Reading a Nanobody Interface Through Its Changes

The target here is a bacterial nucleoid-associated protein of the YbaB/EbfC family, and the binder is a nanobody, a single antibody domain that grips mainly through three loops. The site poses a mixed chemical problem. Its helices offer methionines and leucines, which favor greasy partners, but these sit among lysines, glutamates and an aspartate, which favor opposite charges or hydrogen bonds. A nearby loop adds small and polar residues with exposed backbone. A good binder has to satisfy both kinds of surface at once.

Every structure and outcome described below is a computed prediction, plausible but not measured. Residues are numbered sequentially along each chain as shown, not by an antibody numbering scheme.

Target sequence: MLDKMKELWEMKRQMDEIKKELDAVTLESEDNYVRVGISGSQEIKSVFIKVELPSADKAKLEASLAETINRAVKQSQKAAAEKMSKLSGFKLPGQA

Starting nanobody, the first parent sequence: EVQLVESGGGLVQAGGSLRLSCVASGIILMISLLAWYRQPPGNERDWVATIFRGRTLYADSVKGRFTVSRDNAKNTLYLQMNSLEPEDTATYYCWDYLYNIWGQGTLVTVSS

Predicted starting complex, target first:
């Protein structure tokens, strides 16, 4: 039981290190209306509205934001996958 | 946009087998610590199994009967359950530590 808890703790510690590395990755996605910054762990870091708000079309801005966030999420997923695929020799014992 | 969806639950007689699947979308399973939990009727959610980078751990109550595995090409987590007992009756959930998300669960009922 104690050995199992130690192994779970070590797995969590290793995962937390990977999370920190992904958090440090910064990506951007944008269109004509907005620019969205996202981390490699899919945390939205920034939203910048590129147009003047008094003259902005609210519906277009809202649609643009949703689309840009979705693209940012996909970029984050790709970056995380690429980071893991670059881990040379990563093959744990006991893996079938 | 990030989702885990469990499937494969159902009604099975004691001694039988089931394989549960957890299909991930919006995340890449190979980079996360993944687990199966179960919630028996009227009880709290109990840990069942964990997989991380090919290392696996099991609760004592399921060791030797259950096998957790992952198919990276299909972005799917599996739980093979053999020699099922009525005490295994529960809603089974998959969990991803990196994104702290749960699936909605799949019900397993084991009858005598």
């Amino acid at each position: 039981m104690l050995d199992k808890m130690k192994e779970l703790w070590e797995m969590k510690r290793q995962m937390d290190e990977i999370k920190k590395e992904l958090d440090a990755v910064t990506l951007e996605s944008e269109d004509n209306y907005v620019r969205v910054g996202i981390s490699g762990s899919q945390e939205i870091k920034s939203v910048f509205i590129k147009v003047e708000l008094p003259s902005a079309d609210k519906a277009k801005l809202e649609a643009s934001l949703a689309e840009t966030i979705n693209r940012a999420v996909k970029q984050s997923q790709k970056a995380a996958a690429e980071k893991m695929s670059k881990l040379s020799g990563f093959k744990l014992p006991g893996q079938a | 946009e990030v989702q885990l969806v469990e499937s494969g639950g159902g009604l099975v007689q004691a001694g039988g087998s089931l394989r549960l699947s957890c299909v991930a979308s919006g995340i890449i399973l190979m980079i996360s610590l993944l687990a199966w939990y179960r919630q028996p009727p009227g009880n709290e959610r109990d840990w069942v199994a964990t997989i991380f980078r090919g290392r696996t751990l099991y609760a004592d109550s399921v060791k030797g009967r259950f096998t957790v595995s992952r198919d990276n090409a299909k972005n799917t987590l599996y739980l093979q359950m053999n020699s099922l007992e009525p005490e295994d009756t529960a809603t089974y959930y998959c969990w991803d530590y990196l994104y702290n998300i749960w699936g909605q669960g799949t019900l397993v009922t084991v009858s005598s």

In the starting model, the second loop supplies Leu57 and Phe52 to the target's Leu8 and Met11 region, while Arg55 pairs with the target's Glu7. The third loop places Tyr97 by the target's Asp16 and Leu98 by its Lys19 and Leu22. The first loop lies near the target's Met84.

The first variant combines isoleucine 31 to glycine with serine 32 to arginine, both in the first loop. Its affinity probably rises far above that of the parent sequence. Ile31 rests on the target's Met84, and Gly31 keeps only slight contact there. Arg32 now covers Met84 instead, and the neighboring Met30 gains contact with the target's Ser85. Arginine's long side chain may cover the methionine better than serine can, but the two changes are not separated. Both carry forward into the new parent sequence.

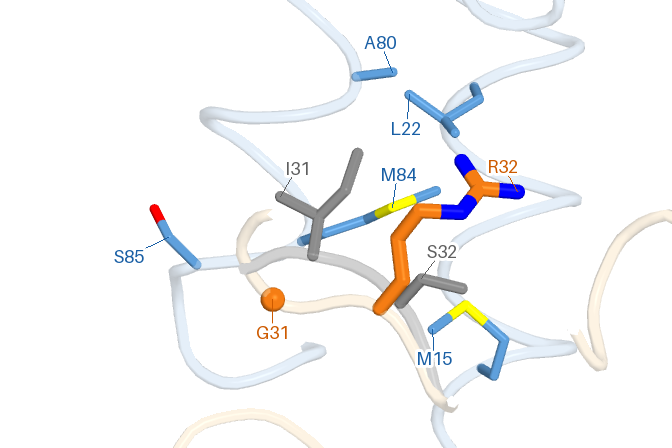
Isoleucine 31 to glycine and serine 32 to arginine, with the old side chains in gray, the new ones in orange and the target's Met15, Leu22, Ala80, Met84 and Ser85 in blue. Throughout, dashed lines are the polar contacts of just the one model drawn; some don't hold up in repeat predictions, and the text doesn't count them.

The next variant pairs methionine 30 to glutamate, in the first loop, with leucine 98 to tyrosine, in the third. If both are made, binding to the target is likely to be better. Glu30 keeps the contact with the target's Ser85 but gives up Ala81. Tyr98 holds on to Met15 and Lys19, reaches Leu22, Ser41 and Met84 as well, and hydrogen-bonds to Ser41. A plausible reason is that tyrosine offers both an aromatic face and a polar hydroxyl to this mixed patch. Both changes join the parent sequence.

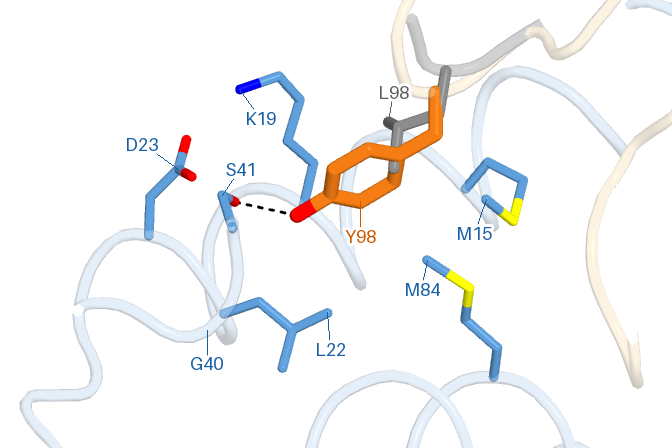
Leucine 98 to tyrosine, beside the target's Met15, Lys19, Leu22, Asp23, Gly40, Ser41 and Met84.

Now leucine 57 becomes phenylalanine and tyrosine 58 becomes asparagine, at the end of the second loop. Under this pair, the binder's predicted affinity moves sharply downward. Leu57 sits against the target's Glu7, Leu8 and Met11; Phe57 keeps all three and adds Lys4. The backbone of residue 58 still hydrogen-bonds to Lys4. The contacts therefore do not explain the loss, and the parent sequence stays as it was.

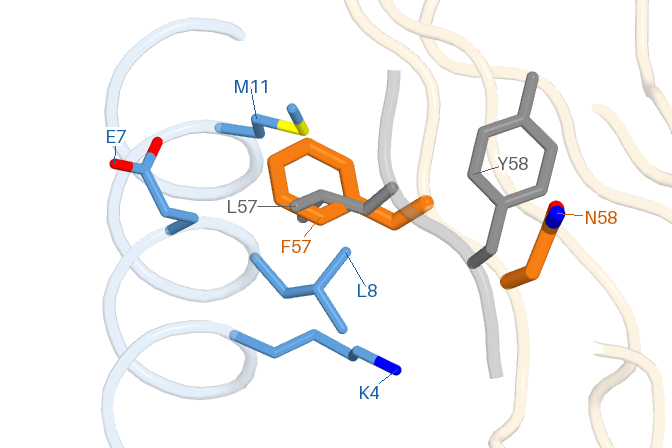
Leucine 57 to phenylalanine and tyrosine 58 to asparagine, near the target's Lys4, Glu7, Leu8 and Met11.

Staying in the second loop, another variant carries phenylalanine 52 to arginine and glycine 54 to threonine. Its affinity probably stays level with that of the parent sequence. Phe52 lies on the target's Met11, Gln14 and Met15. Arg52 keeps the two methionines, loses Gln14 and hydrogen-bonds to the backbone of Met84, while the binder's Arg53 loses a bond to the backbone of Lys83. Residue 54 has no lasting contact either way. The gains and losses may simply offset each other, and neither change is kept.

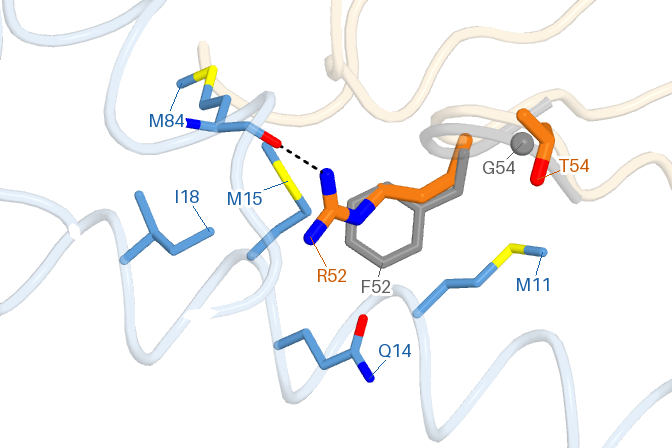
Phenylalanine 52 to arginine and glycine 54 to threonine, with the target's Met11, Gln14, Met15, Ile18 and Met84.

Threonine 54 appears again, this time with isoleucine 28 to leucine in the first loop. If these changes are made, binding to the target is likely to be comparable. Ile28 touches the target's Gln77 and Ala81, and Leu28 touches the same two residues. Leucine and isoleucine are similar in size and greasiness, which fits the small effect. The parent sequence is unchanged.

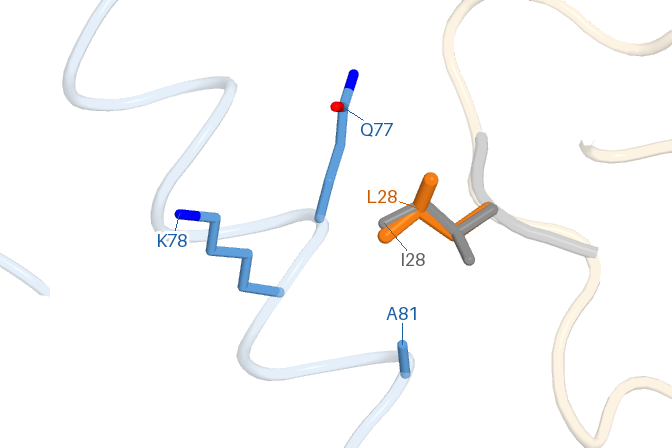
Isoleucine 28 to leucine, beside the target's Gln77, Lys78 and Ala81.

The next variant joins leucine 57 to phenylalanine with tyrosine 97 to aspartate, in the third loop. Under these changes, the predicted affinity moves far downward, and the model finds no reliable placement for the variant. In the parent sequence, Tyr97 lies against the target's Lys12, Met15 and Asp16 and hydrogen-bonds to Asp16. An aspartate here would bring one negative charge near another, a likely source of repulsion. Phe57 may contribute too, so the blame stays shared. The parent sequence is retained.

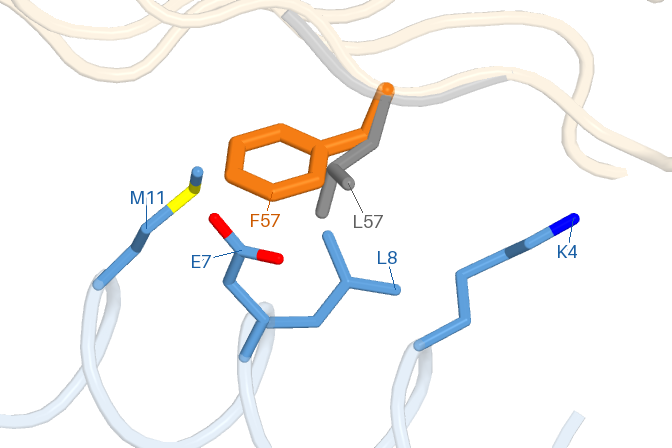
Leucine 57 to phenylalanine, with the variant laid onto the earlier design's pose, near the target's Lys4, Glu7, Leu8 and Met11.

Glycine 26 to alanine, in the first loop, is now combined with leucine 57 to isoleucine. The variant's affinity probably sinks below that of the parent sequence. The backbone of residue 26 keeps its hydrogen bonds to the target's Gln42 and Gln77, and Ile57 keeps Leu57's contacts while adding Lys4. The visible damage is next door: the binder's Arg53 leaves Leu87 and comes close to Lys86. Two positive charges so near each other may account for part of the loss. Neither change is adopted.

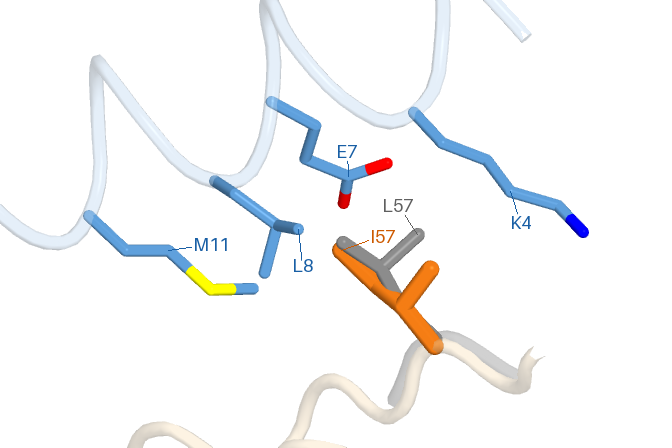
Leucine 57 to isoleucine, with the target's Lys4, Glu7, Leu8 and Met11.

Another variant changes arginine 32 to methionine and tyrosine 97 to tryptophan. If both are made, binding to the target is likely to be much poorer, with no dependable pose. Arg32 covers the target's Met84, while Tyr97 bonds to Asp16. Tryptophan is aromatic like tyrosine but larger and without the hydroxyl, so it may not replace that bond. The share owed to Met32 is unknown. The parent sequence stands.

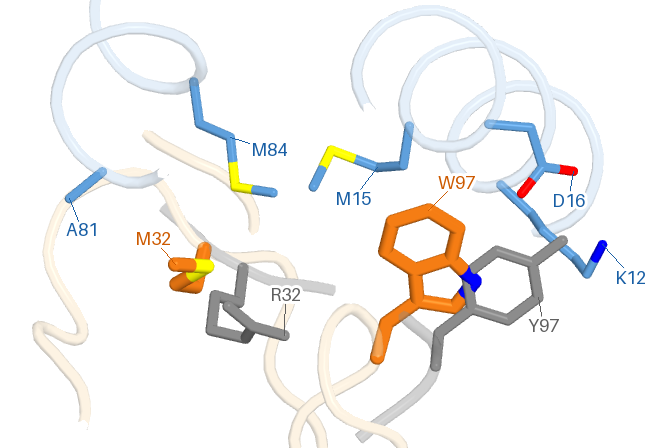
Tyrosine 97 to tryptophan and arginine 32 to methionine, near the target's Lys12, Met15, Asp16, Ala81 and Met84.

Isoleucine 27 to proline, in the first loop, comes with threonine 50 to valine, at the edge of the second. Under this pair, the computed affinity moves far downward and the binding pose becomes unreliable. Ile27 makes only slight contact with the target's Gln42, whereas Thr50 sits on Leu8. Proline stiffens a backbone, which may disturb the loop beside Gly26 and its hydrogen bonds. Valine's part cannot be separated. Both are dropped.

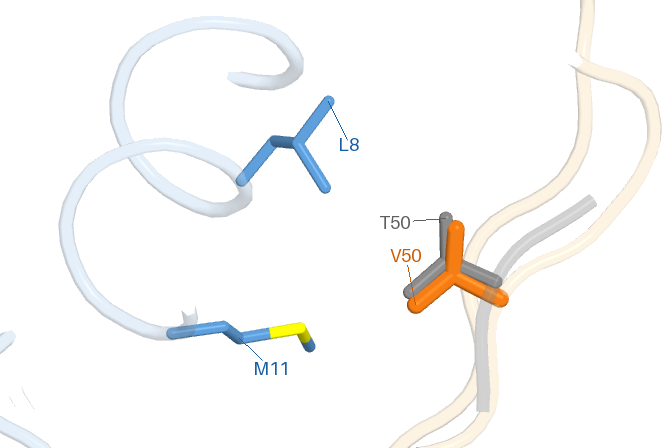
Threonine 50 to valine, facing the target's Leu8 and Met11.

Three changes come next: arginine 32 to valine, arginine 55 to asparagine, and tyrosine 98 to leucine. The variant's affinity probably sinks far below that of the parent sequence, and its pose cannot be trusted. Arg32 covers the target's Met84, Arg55 lies on Met11, and Tyr98 spans Met15 to Met84 with a hydrogen bond to Ser41. Leucine has no hydroxyl to make that bond, a likely cost, though the two lost arginine charges may matter as well. The parent sequence remains.

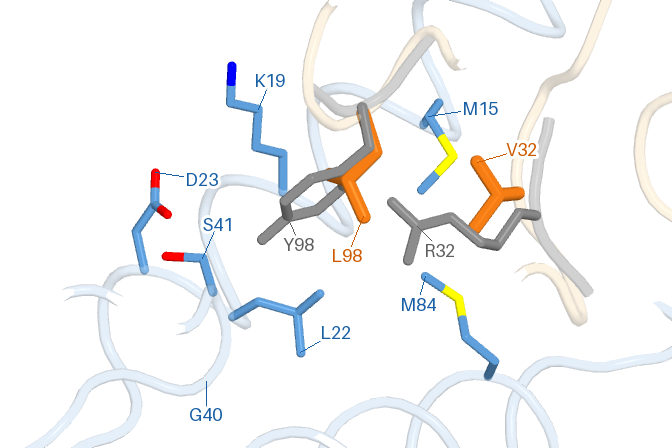
Tyrosine 98 to leucine and arginine 32 to valine, with the target's Met15, Lys19, Leu22, Asp23, Gly40, Ser41 and Met84.

Threonine 50 to methionine is tried with tyrosine 99 to tryptophan, in the third loop. If both are made, binding to the target is likely to be far poorer, and no firm placement emerges. Thr50 rests on the target's Leu8, and the side chain of Tyr99 hydrogen-bonds to the backbone of Ser41. Both replacements are bulkier, so crowding is a reasonable suspicion, though not one the model demonstrates. Neither is carried forward.

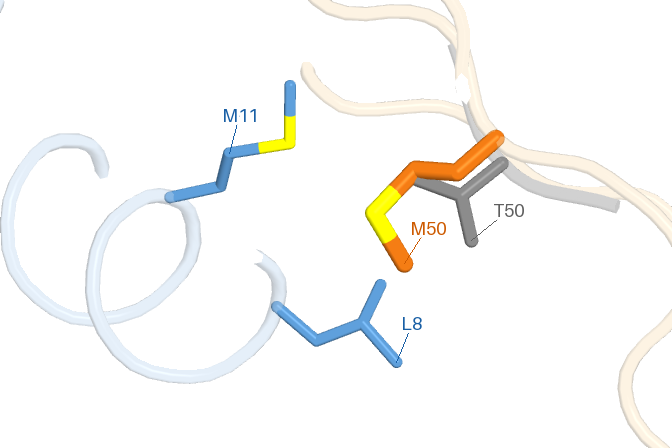
Threonine 50 to methionine, facing the target's Leu8 and Met11.

The following variant holds isoleucine 28 to leucine, phenylalanine 52 to arginine, and asparagine 100 to aspartate in the third loop. Under this trio, the predicted affinity moves far downward and the pose is lost. Leu28 and Arg52 each appear in an earlier variant that holds level, and Asn100 has no lasting contact with the target. The contacts offer no clear reason; Asp100 or the combination could be at fault. The parent sequence does not change.

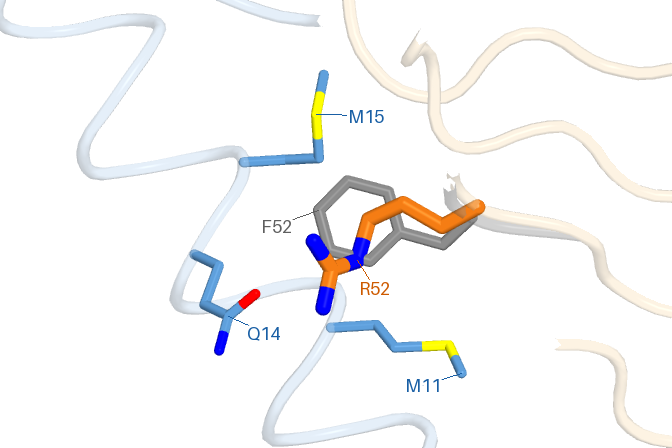
Phenylalanine 52 to arginine, with the variant laid onto the earlier design's pose, near the target's Met11, Gln14 and Met15.

Isoleucine 27 to tryptophan is paired with tyrosine 98 to arginine. The variant's affinity probably sinks far below that of the parent sequence, again without a reliable pose. Tyr98 touches the target's Lys19 as well as its greasy neighbors and Ser41. An arginine there would set positive charge against positive charge, which probably hurts. The large Trp27 may add to the trouble. Both changes are set aside.

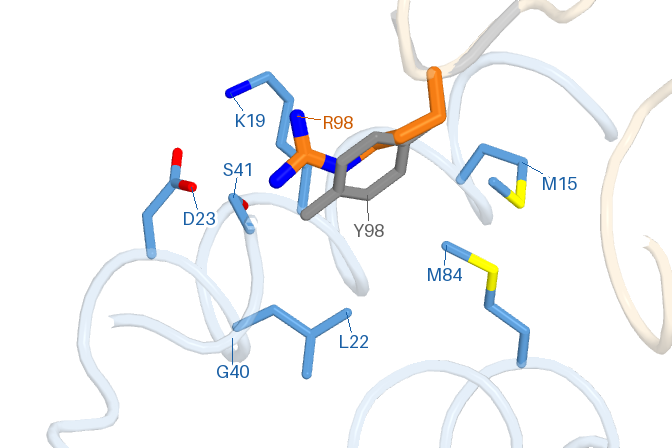
Tyrosine 98 to arginine, with the variant laid onto the earlier design's pose, beside the target's Met15, Lys19, Leu22, Asp23, Gly40, Ser41 and Met84.

Isoleucine 28 to tryptophan now comes with leucine 57 to glutamine. If these are made, binding to the target is likely to be far poorer, and the placement is uncertain. Ile28 sits on the target's Gln77 and Ala81, while Leu57 meets Glu7, Leu8 and Met11. A polar glutamine is a weak match for that leucine and methionine, although Trp28 may share the blame. The parent sequence holds.

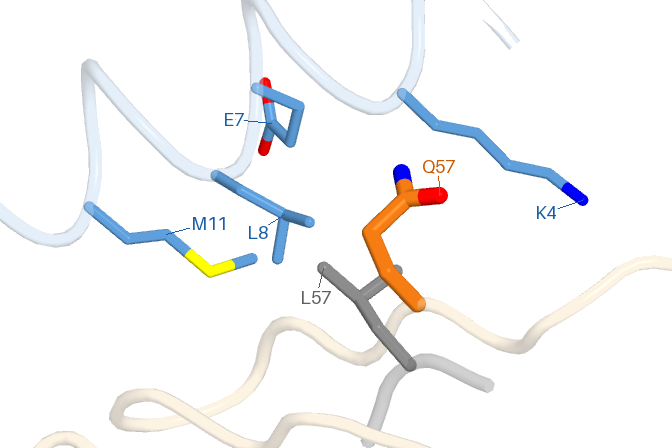
Leucine 57 to glutamine, near the target's Lys4, Glu7, Leu8 and Met11.

Phenylalanine 52 to tryptophan is combined with tyrosine 99 to leucine. Under this pair, the modelled affinity moves far downward and no steady pose remains. Phe52 covers the target's Met11, Gln14 and Met15; Tyr99 bonds to the backbone of Ser41. Leucine's side chain cannot hydrogen-bond, so that link probably goes, while the effect of the larger Trp52 stays unresolved. Neither change is kept.

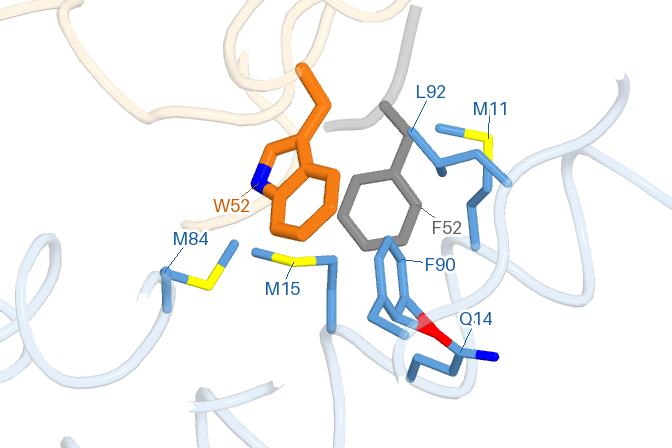
Phenylalanine 52 to tryptophan, with the target's Met11, Gln14, Met15, Met84, Phe90 and Leu92.

The next three changes are isoleucine 28 to threonine, glutamate 30 to aspartate, and tyrosine 58 to valine. The variant's affinity probably sinks far below that of the parent sequence. Thr28 makes only light contact with the target's Ala81, and Asp30 only grazes Met84 and Ser85. The backbone of residue 58 keeps its bond to Lys4, but Gly26 loses its bond to Gln42 and Trp47 leaves Lys4. The shorter side chains in the first loop may simply cover less surface. The parent sequence stays.

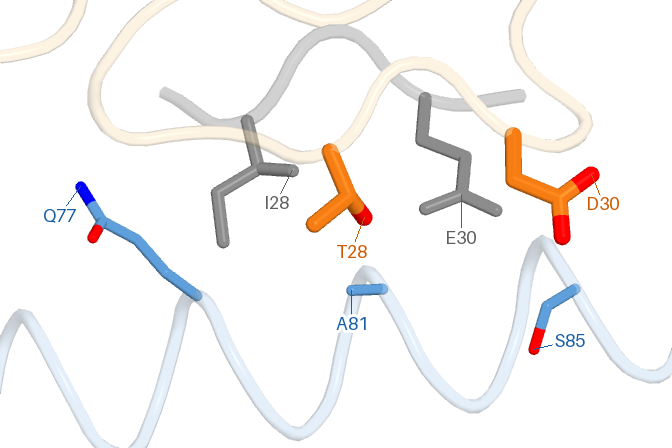
Glutamate 30 to aspartate and isoleucine 28 to threonine, beside the target's Gln77, Ala81 and Ser85.

Another trio brings isoleucine 28 to histidine with tryptophan at both positions 97 and 98, replacing tyrosines. If all are made, binding to the target is likely to be much poorer, with no credible placement. The two tyrosines hydrogen-bond to the target's Asp16 and Ser41. Two bulkier rings without hydroxyls may fail to restore those bonds, but His28 clouds the reading. None is adopted.

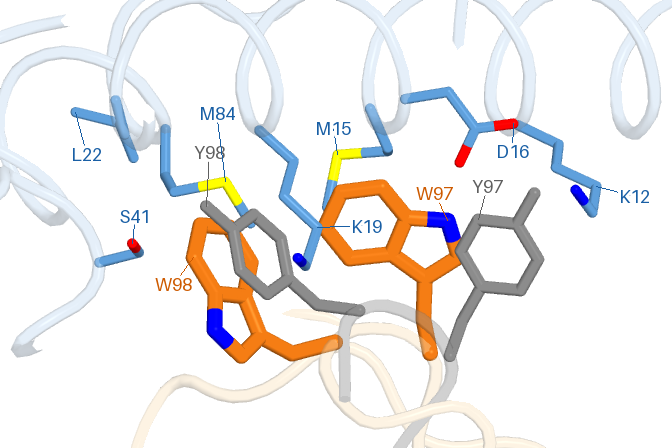
Tyrosines 97 and 98 to tryptophan, with the target's Lys12, Met15, Asp16, Lys19, Leu22, Ser41 and Met84.

Arginine 52 and aspartate 100 return, replacing phenylalanine and asparagine, now alongside tyrosine 99 to phenylalanine. Under this trio, the binder's predicted affinity moves upward. Arg52 touches the target's Met11 and Met15 and hydrogen-bonds to Gln14 and to the backbone of Met84. Phe99 exchanges a hydrogen bond for direct contact with Ser41, and Asp100 still meets nothing. There are costs: Arg53 loses bonds to the backbone of Lys83 and Met84, and Arg55 leaves Met11. The new polar links of Arg52 may outweigh them, but credit belongs to the group. All three enter the parent sequence.

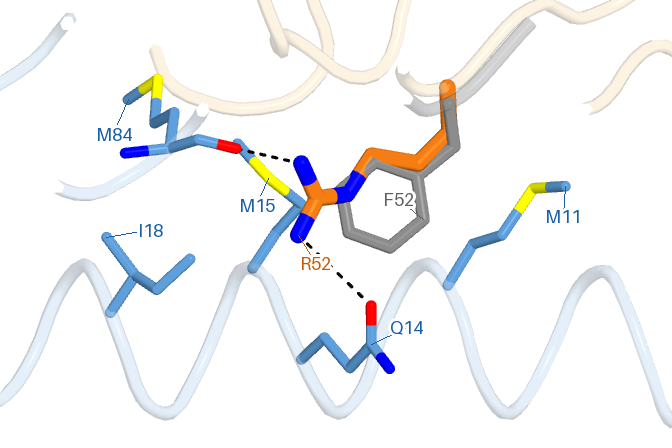
Phenylalanine 52 to arginine, near the target's Met11, Gln14, Met15, Ile18 and Met84.

On this updated parent sequence, glycine 26 becomes leucine, isoleucine 27 becomes serine, and arginine 53 becomes leucine. The variant's affinity probably sinks far below that of the parent sequence. The backbone bonds from residue 26 to the target's Gln42 and Gln77 disappear. Leu53 touches Ser85 but loses Arg53's bond to that residue's backbone and its contact with Leu87. Tyr98 also loses its bond to Ser41. An uncharged leucine cannot replace arginine's hydrogen bonding, which probably explains part of the drop. The changes are rejected.

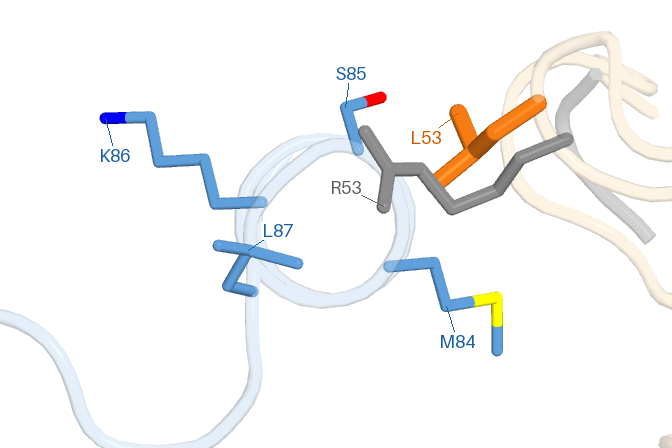
Arginine 53 to leucine, with the target's Met84, Ser85, Lys86 and Leu87.

The best design overall is therefore the parent sequence that entered this last comparison, and it is predicted to bind far better than the starting nanobody. It carries Glu30, Gly31, Arg32, Arg52, Tyr98, Phe99 and Asp100.

Final nanobody: EVQLVESGGGLVQAGGSLRLSCVASGIILEGRLLAWYRQPPGNERDWVATIRRGRTLYADSVKGRFTVSRDNAKNTLYLQMNSLEPEDTATYYCWDYYFDIWGQGTLVTVSS

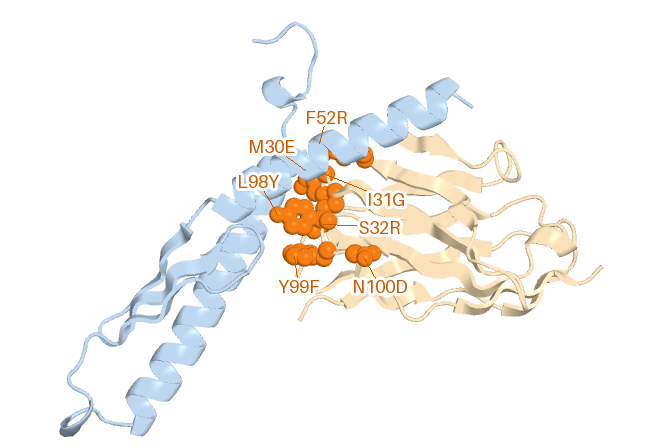
The whole final complex, with the target in pale blue, the binder in pale orange and the side chains that differ from the start shown as orange spheres.

For this target, the predictions favor a binder that mixes greasy contact with well-placed polar groups. At position 57, leucine against the target's Leu8 and Met11 is the safest choice: phenylalanine, isoleucine and glutamine all appear only in poorer variants, though always with companions. Positions 97 and 98 favor tyrosine, which combines an aromatic ring with hydrogen bonds to Asp16 and Ser41. Aspartate or tryptophan at 97, and leucine, arginine or tryptophan at 98, all coincide with large predicted losses.

Arginine suits several places. At 32 it covers Met84, at 53 it reaches the backbone of Ser85, and at 55 it pairs with Glu7 in the final model. At 52 it can serve both the methionines and Gln14, but its record varies with its companions: level, far poorer and better. Position 99 accepts phenylalanine in the best design, while tryptophan and leucine appear in poor variants.

In the first loop, the predictions favor glycine at 26, where the backbone bonds to Gln42 and Gln77, and a medium-sized greasy residue at 28. They advise caution with proline, tryptophan or serine at 27, and with replacing Thr50. Aspartate 100 has no visible contact and appears in both a poor and a better variant, so its value remains open. Above all, avoid placing like charges together, and do not count contacts alone: some variants keep nearly all of theirs and are still predicted to bind less well.